A site crowded with lysines and acidic residues, with small hydrophobic patches between them, asks a binder to cover the greasy surfaces without leaving a charge short of both water and a partner. The target here, a replication protein from an Omnitrophica bacterium, spreads such a site across helices, strands and loops.

The target sequence, possibly one domain of the protein: MKKLSGIPVPFLFAMHDLRANPQVEDGYVQIANELMDAIISYPFKNSELKIVLTIIRKTYGWKKKKDRLSFSQISKLSRVSIRHTKRVIKNLVLDNVILKEKIANNNILGLNKDYYSWSLWKTLNPGDRIVTGKVSDSALQR

The starting binder, a nanobody: EVQLVESGGGVVQPGGSLRLSCVASRIIYSLPSVAWYRQTPGNQRDWLATINIYDATNYADSVKGRFTVSRDNAKNTVYLQMNSLRPEDTALYYCRDLLNDYWGQGTLVTVSS

A model of the two together, with the target as the first chain:
Amino acid sequence: MKKLSGIPVPFLFAMHDLRANPQVEDGYVQIANELMDAIISYPFKNSELKIVLTIIRKTYGWKKKKDRLSFSQISKLSRVSIRHTKRVIKNLVLDNVILKEKIANNNILGLNKDYYSWSLWKTLNPGDRIVTGKVSDSALQR
Amino acid sequence: EVQLVESGGGVVQPGGSLRLSCVASRIIYSLPSVAWYRQTPGNQRDWLATINIYDATNYADSVKGRFTVSRDNAKNTVYLQMNSLRPEDTALYYCRDLLNDYWGQGTLVTVSS
Repeated sequence: MKKLSGIPVPFLFAMHDLRANPQVEDGYVQIANELMDAIISYPFKNSELKIVLTIIRKTYGWKKKKDRLSFSQISKLSRVSIRHTKRVIKNLVLDNVILKEKIANNNILGLNKDYYSWSLWKTLNPGDRIVTGKVSDSALQR
Repeated sequence: EVQLVESGGGVVQPGGSLRLSCVASRIIYSLPSVAWYRQTPGNQRDWLATINIYDATNYADSVKGRFTVSRDNAKNTVYLQMNSLRPEDTALYYCRDLLNDYWGQGTLVTVSS
């Protein structure tokens, strides 16, 4: 990096980045628009949404729909305390938003993509349940 | 690979009852979240009811109060008890392992006089 003599350079020493510029070529999470719209519409509390997004990132971010995920791993990634993470995941499973299976001593977690079955889905106003991807993208499902 | 097998479908009169069963083709540690769906000709499969690993249940409005989902862990079987059946309940009924995305082949329920 070239410097001019006599210029203070605290900004030029920002050896990490001058800007953020995420590119899909560097990796992305592939999720159906209809499912994303459902996540946006559902009345998640803040910690619930953070944990749902963490699970999506660790599943759909690796082109999977489920994976082995520990509560401590989710806690670290979501920045939610371990005690609160356990409570939130249990509540998300009770609400049928997150699916859980135990295989041996491991928890397998994934997002339930059938959002009609999420416990609070039917309590939304009809206008809040409009999912834009369903009209055009649903042609691929028949 | 796991296959799910539905059974218990048949022909009943309006107001009648049926109990459907869903069993995995091999012994597994437990059935996780299982949901019931039904399909009429020309339509997609509609969600009806779910039972999860904690035995919490949830129902679509169209069947709430008439249908009950339950589980017998000793038999590794999930049931759908259908009461007060109506002609519009005529459909092919499927169970689904939600986490693994396995479907059964379906069992036909016909409600007619």

Residues are numbered sequentially along each chain, not by an antibody scheme. Every structure and every effect on binding comes from computation rather than experiment.

We begin with N100L in the binder's CDR3, where Asn100 hydrogen-bonds to target Lys66 and Glu101. This candidate is predicted to be a far poorer binder than the starting design. It has no reliable bound position, plausibly because leucine offers nothing polar to those charged neighbours.

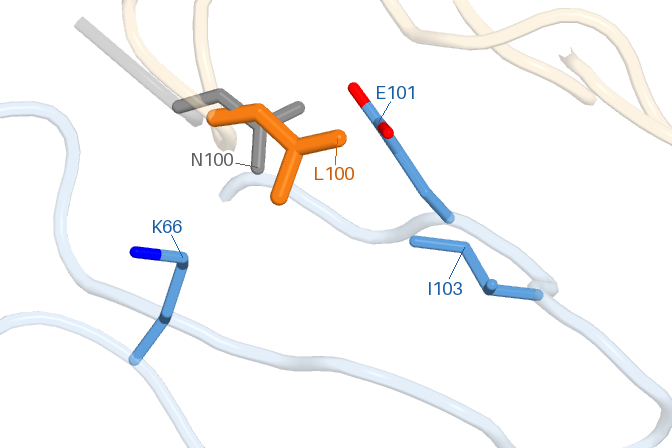
N100L beside target Lys66 and Glu101, with the old side chain gray, the new one orange and target residues blue. In every panel, a dashed line is a polar contact in that particular model; only those that persist from model to model count as bonds in the text.

Let's talk about N58I, Y59R and D101T. Binder Asn58 grazes target Ser117 and Ser119, the Tyr59 backbone hydrogen-bonds to target Lys122, and Asp101 forms a salt bridge with target Lys113. Together the substitutions hurt predicted binding badly. No clear complex emerges; the lost salt bridge is one possible cause.

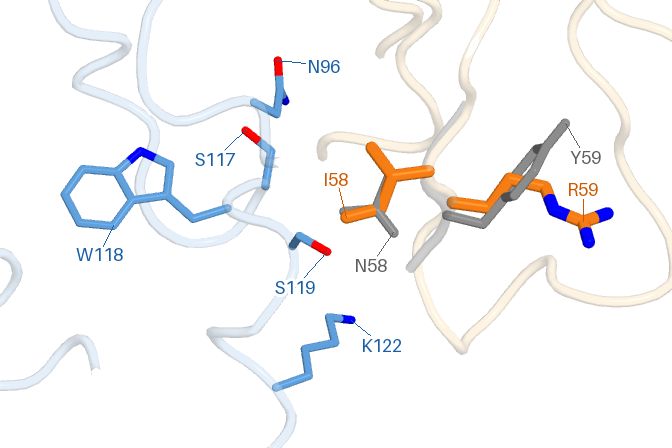
N58I and Y59R near target Ser117, Ser119 and Lys122.

Next come Y29K and Y54F. Binder Tyr29 has no steady partner, whereas Tyr54 rests against target Lys90, Val93 and Leu94 and hydrogen-bonds to target Lys100. Modelled binding strength seems far lower. The placement becomes uncertain. Phenylalanine lacks the hydrogen-bonding hydroxyl, but adding a lysine near a lysine-rich surface could also be costly.

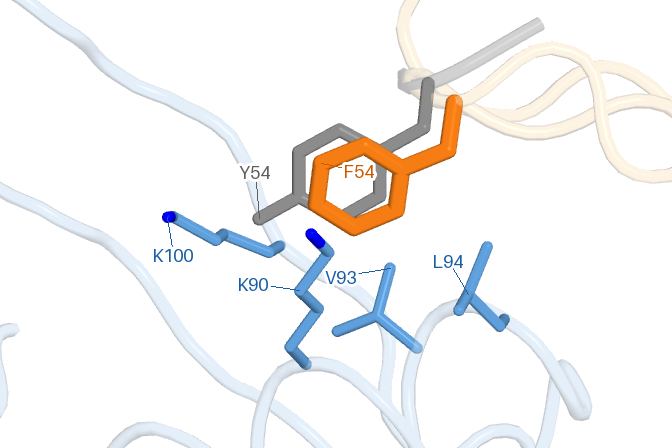
Y54F among target Lys90, Val93, Leu94 and Lys100.

Y29S and S33V replace CDR1's unengaged Tyr29 and its Ser33, which brushes target Leu99. The pair seems to enhance predicted affinity and becomes the working design. The new residues make only light contact, Ser29 with target Lys102 and Ile103, Val33 with target Leu99 and Lys100. However, binder Ile53 now meets target Glu101 and Lys102, and binder Asn58 hydrogen-bonds to the target's Leu94 backbone, suggesting that CDR2 sits better as a result.

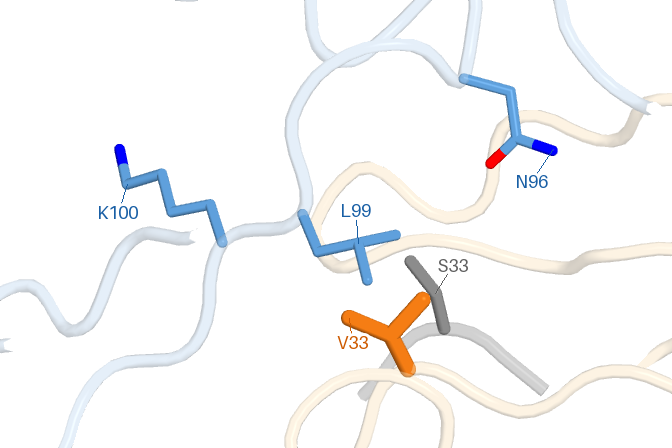
S33V near target Leu99 and Lys100.

Y54G and A56G trim CDR2, where Tyr54 engages target Lys90, Val93 and Lys100, and Ala56 skims target Leu94. The prediction is a much poorer binder than the working design. It finds no dependable pose, perhaps because the glycines remove packing surface and loosen the loop.

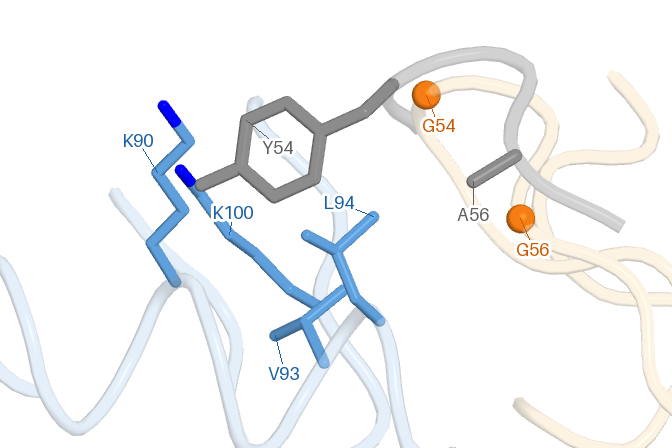
Y54G and A56G beside target Lys90, Val93, Leu94 and Lys100.

Consider S30K, D55N and L99M. Binder Ser30 shares a backbone hydrogen bond with target Lys102, binder Asp55 has no steady contact, and binder Leu99 lies among target Lys66, Leu99, Glu101 and Ile108. The set helps computed binding, and all three are carried forward. Met99 keeps leucine's partners and adds target Lys100, while Lys30 only grazes target Lys102 and Asn55 stays free. Flexible methionine may follow this strand surface better, although its contribution is not isolated.

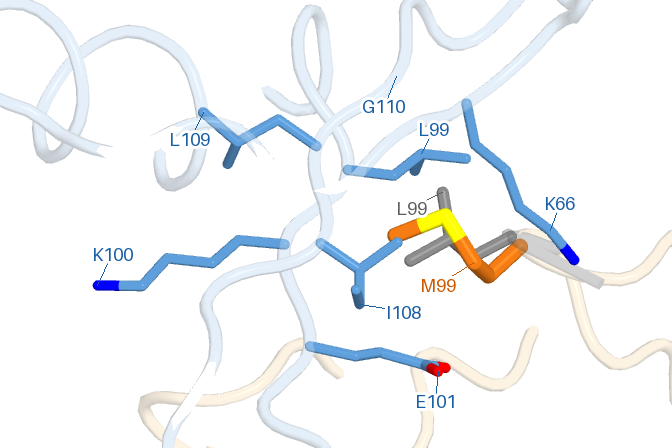
L99M among target Lys66, Leu99, Lys100, Glu101 and Ile108.

N58S shortens binder Asn58, which hydrogen-bonds to the target's Leu94 backbone and Ser119. Predicted binding strength is lower than for the working design. Serine merely brushes target Asn96 and Ser117, and binder Asn52 loses its packing against target Val93. Serine probably cannot span the distance that the amide bridges.

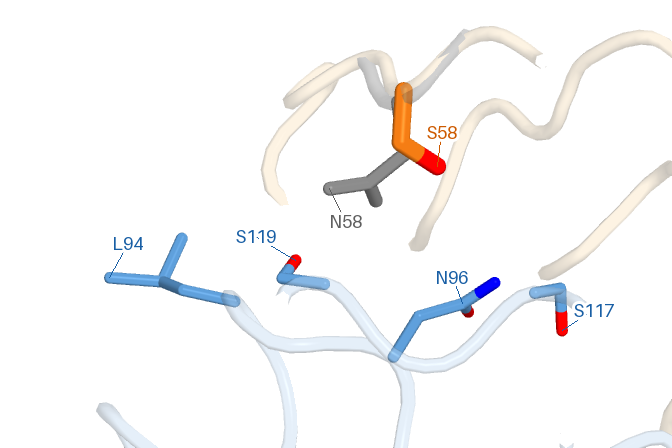
N58S near target Leu94, Asn96, Ser117 and Ser119.

Y54W and N58T alter both that bridging asparagine and the tyrosine that contacts target Lys90, Val93 and Lys100. They seem to diminish modelled affinity sharply. Trp54 covers those residues plus target Leu94, but neither it nor Thr58 keeps the former hydrogen bonds. Binder Asn52 and Met99 also lose packing against target Val93 and Ile108, respectively. A broader ring apparently cannot repay these losses.

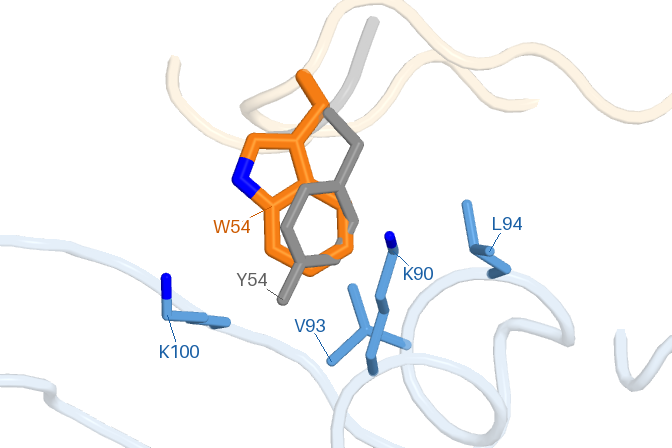
Y54W against target Lys90, Val93, Leu94 and Lys100.

In the candidate with T50P and N100D, the outgoing Thr50 both packs against and hydrogen-bonds to target Asn96, while Asn100 hydrogen-bonds to target Lys66. It is expected to be a poorer binder. Pro50 keeps only the packing, Asp100 forms a salt bridge with target Lys66, and binder Asn58 gains packing against target Ser119. Proline's missing hydroxyl, or an acid placed near target Glu101, may outweigh those gains.

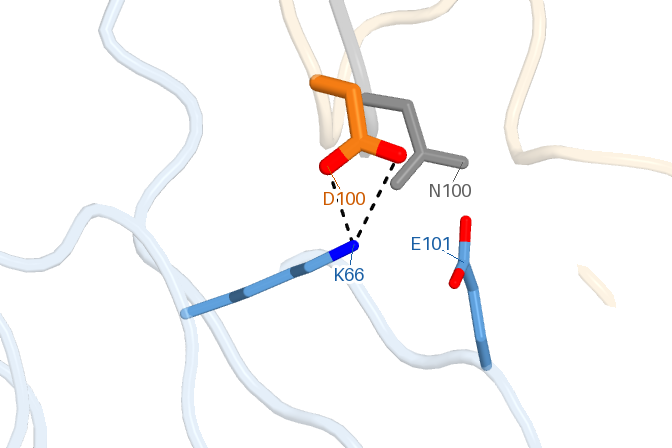
N100D beside target Lys66 and Glu101.

Let's turn to R96V in CDR3, where Arg96 holds its positive charge close to target Lys113. The substitution helps predicted binding and joins the working design. Val96 has no steady target contact, but binder Val33 gains packing against target Glu101, and binder Asn58 against target Asn96. Relief of repulsion is the likely reason: a substitution can help without making any contact itself.

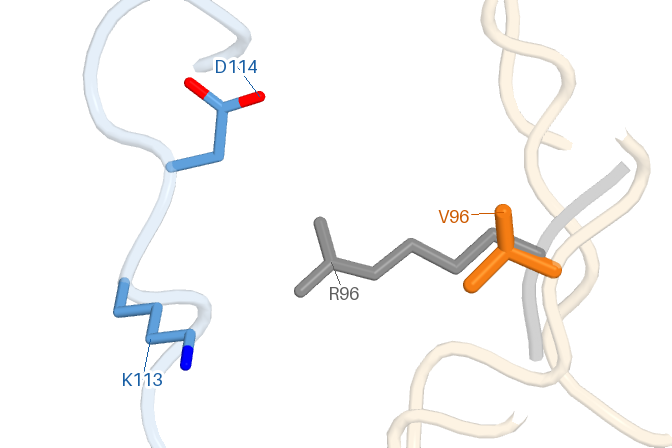
R96V near target Lys113 and Asp114.

Now take S29T and L98G. Binder Ser29 by this point lies against target Glu101 and hydrogen-bonds to the target's Lys102 backbone, while binder Leu98 meets target Leu99. Computed binding strength falls far below that of the working design. No trustworthy pose remains. Glycine gives up a hydrophobic contact, and threonine's extra methyl may crowd the strand.

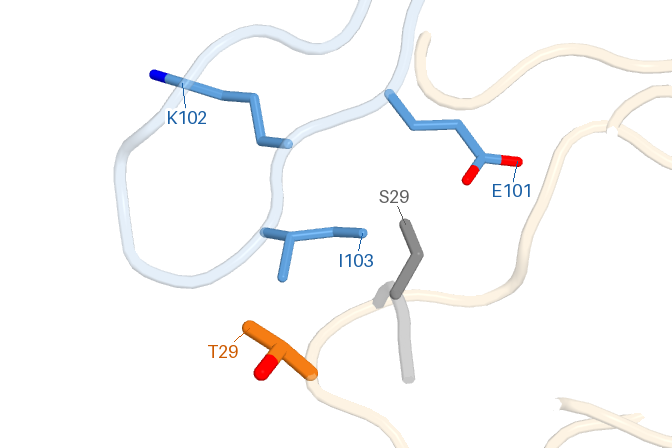
S29T, laid onto the earlier design's pose, near target Glu101, Lys102 and Ile103.

N52S, Y54W and M99F change binder Asn52 on target Val93, binder Tyr54 on the same helix, and binder Met99 on the strand patch around target Leu99. Predicted affinity diminishes greatly. The complex is too uncertain to assign contacts. Bulkier rings may fit poorly, consistent with the earlier Trp54 candidate, though neither isolates tryptophan.

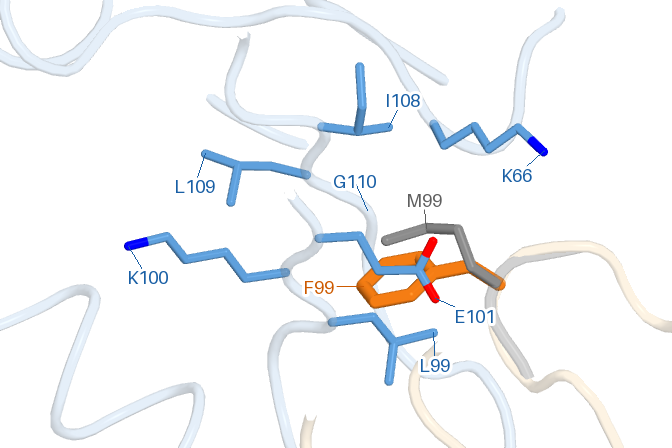
M99F, laid onto the earlier design's pose, among target Lys66, Leu99, Glu101 and Ile108.

V33H and M99R replace binder Val33, which contacts target Glu101 through packing and a backbone hydrogen bond, and Met99, which reaches from target Lys66 to Ile108. This is modelled as a far poorer binder. Its position is unresolved. Arginine may be repelled by target Lys66 and Lys100, and histidine may be too large.

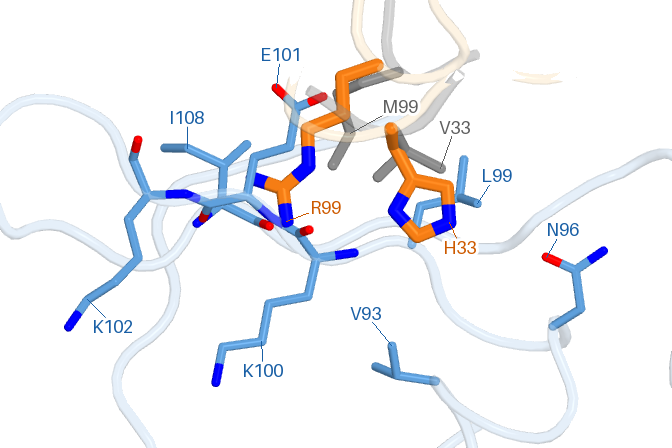
M99R and V33H, laid onto the earlier design's pose, near target Leu99, Lys100 and Glu101.

Let's look at K30E and Y54P. Binder Lys30 just reaches target Lys102, and binder Tyr54 still links target Lys90, Val93 and Lys100. The pair hurts predicted binding. Glu30 skims target Lys102 and Asn105, and Pro54 has no steady partner. Binder Val33 shifts from target Glu101 to Leu99, and binder Asn52 gains hydrogen bonds to the target backbone at Ile98 and Lys100, which may partly offset losing the ring.

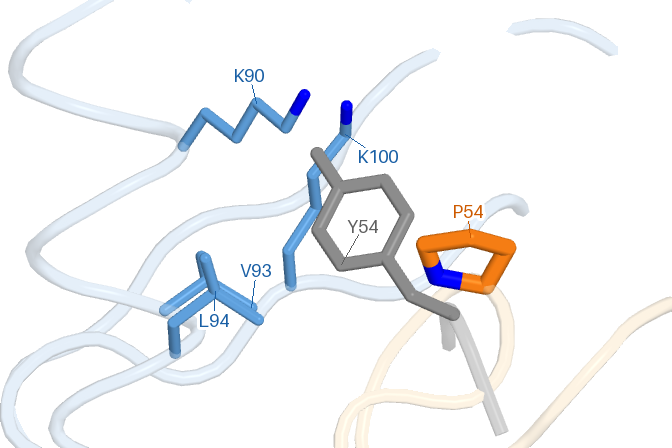
Y54P beside target Lys90, Val93, Leu94 and Lys100.

P32A, T57I and M99L come next. Binder Pro32 grazes target Glu101, binder Thr57 has no steady contact, and Met99 covers the target's strand patch. Expected binding strength is far lower, with no reliable pose. Leucine at binder position 99 was compatible with earlier complexes, so contacts alone do not explain this; proline may help shape CDR1.

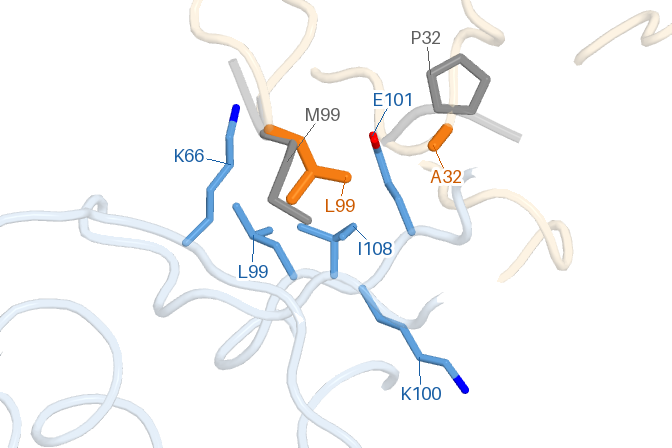
M99L and P32A, laid onto the earlier design's pose, near target Leu99, Glu101 and Ile108.

S29Y, I53P and M99L all replace binder residues touching target Glu101, with Ile53 also lying along target Lys100 and Lys102. They seem to diminish computed affinity severely. No convincing complex forms. Since two substitutions restore starting residues, the loss may combine surrendered gains with proline's distortion of CDR2.

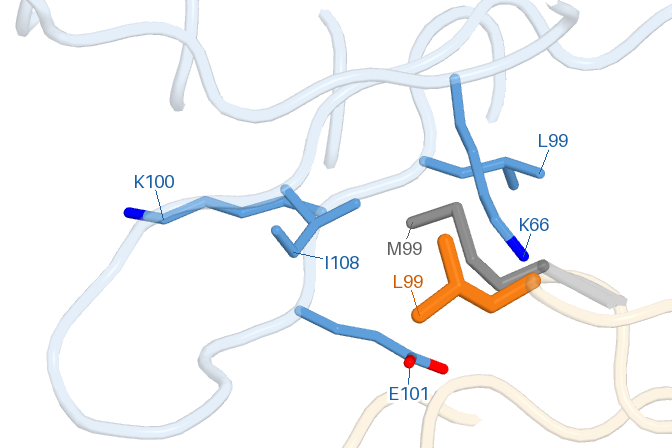
M99L, laid onto the earlier design's pose, among target Lys66, Leu99, Lys100 and Ile108.

P32L and Y59H affect light contacts, binder Pro32 with target Glu101 and binder Tyr59 with target Lys122. The candidate is predicted to be a far poorer binder, and cannot be placed reliably. Such faint contacts do not explain the drop; either residue might instead support the nanobody's own structure.

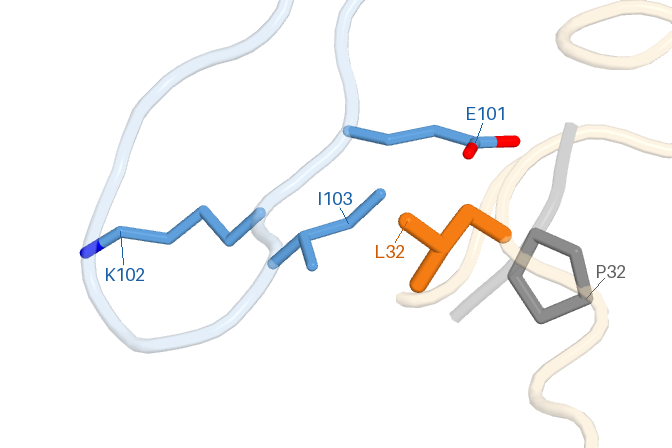
P32L, laid onto the earlier design's pose, near target Glu101, Lys102 and Ile103.

The best design overall carries Y29S, S30K, S33V, D55N, R96V and L99M. It is predicted to bind far better than the start, through a confidently modelled interface.

Its sequence: EVQLVESGGGVVQPGGSLRLSCVASRIISKLPVVAWYRQTPGNQRDWLATINIYNATNYADSVKGRFTVSRDNAKNTVYLQMNSLRPEDTALYYCVDLMNDYWGQGTLVTVSS

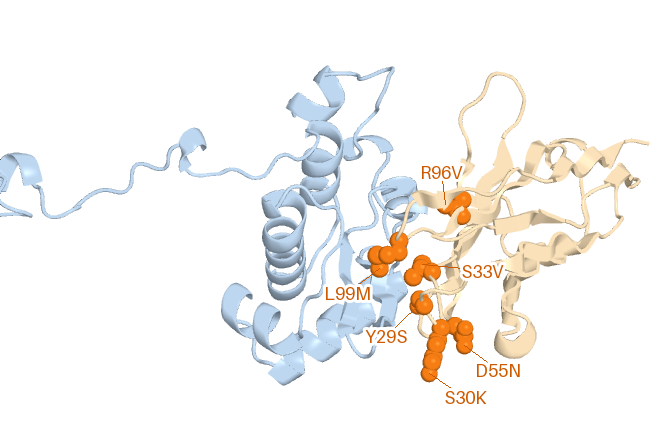
The final complex, with the target pale blue, the binder pale orange and side chains that differ from the start as orange spheres.

Against the target's strands, the predictions favor flexible, nonpolar methionine at binder position 99, supported by Leu98 and Ile53, with compact Ser29 and Val33 in CDR1. Along the target's helix and adjoining loop, they favor side chains that combine packing with hydrogen bonding: binder Tyr54, Thr50 and Asn58. The target's charges find polar partners, with binder Asn100 meeting Lys66, binder Asp101 meeting Lys113, binder Tyr37 meeting Asp114 and binder Asp61 meeting Lys122.

The clearest lessons come from single substitutions, which favor asparagine at binder positions 58 and 100 and uncharged valine over arginine at 96. More tentatively, because these changes came in groups, the predictions favor keeping binder Pro32 and Tyr59, and avoiding aromatic or positive side chains at 99, replacements for Tyr54, and new glycines or prolines where a side chain already packs against the target.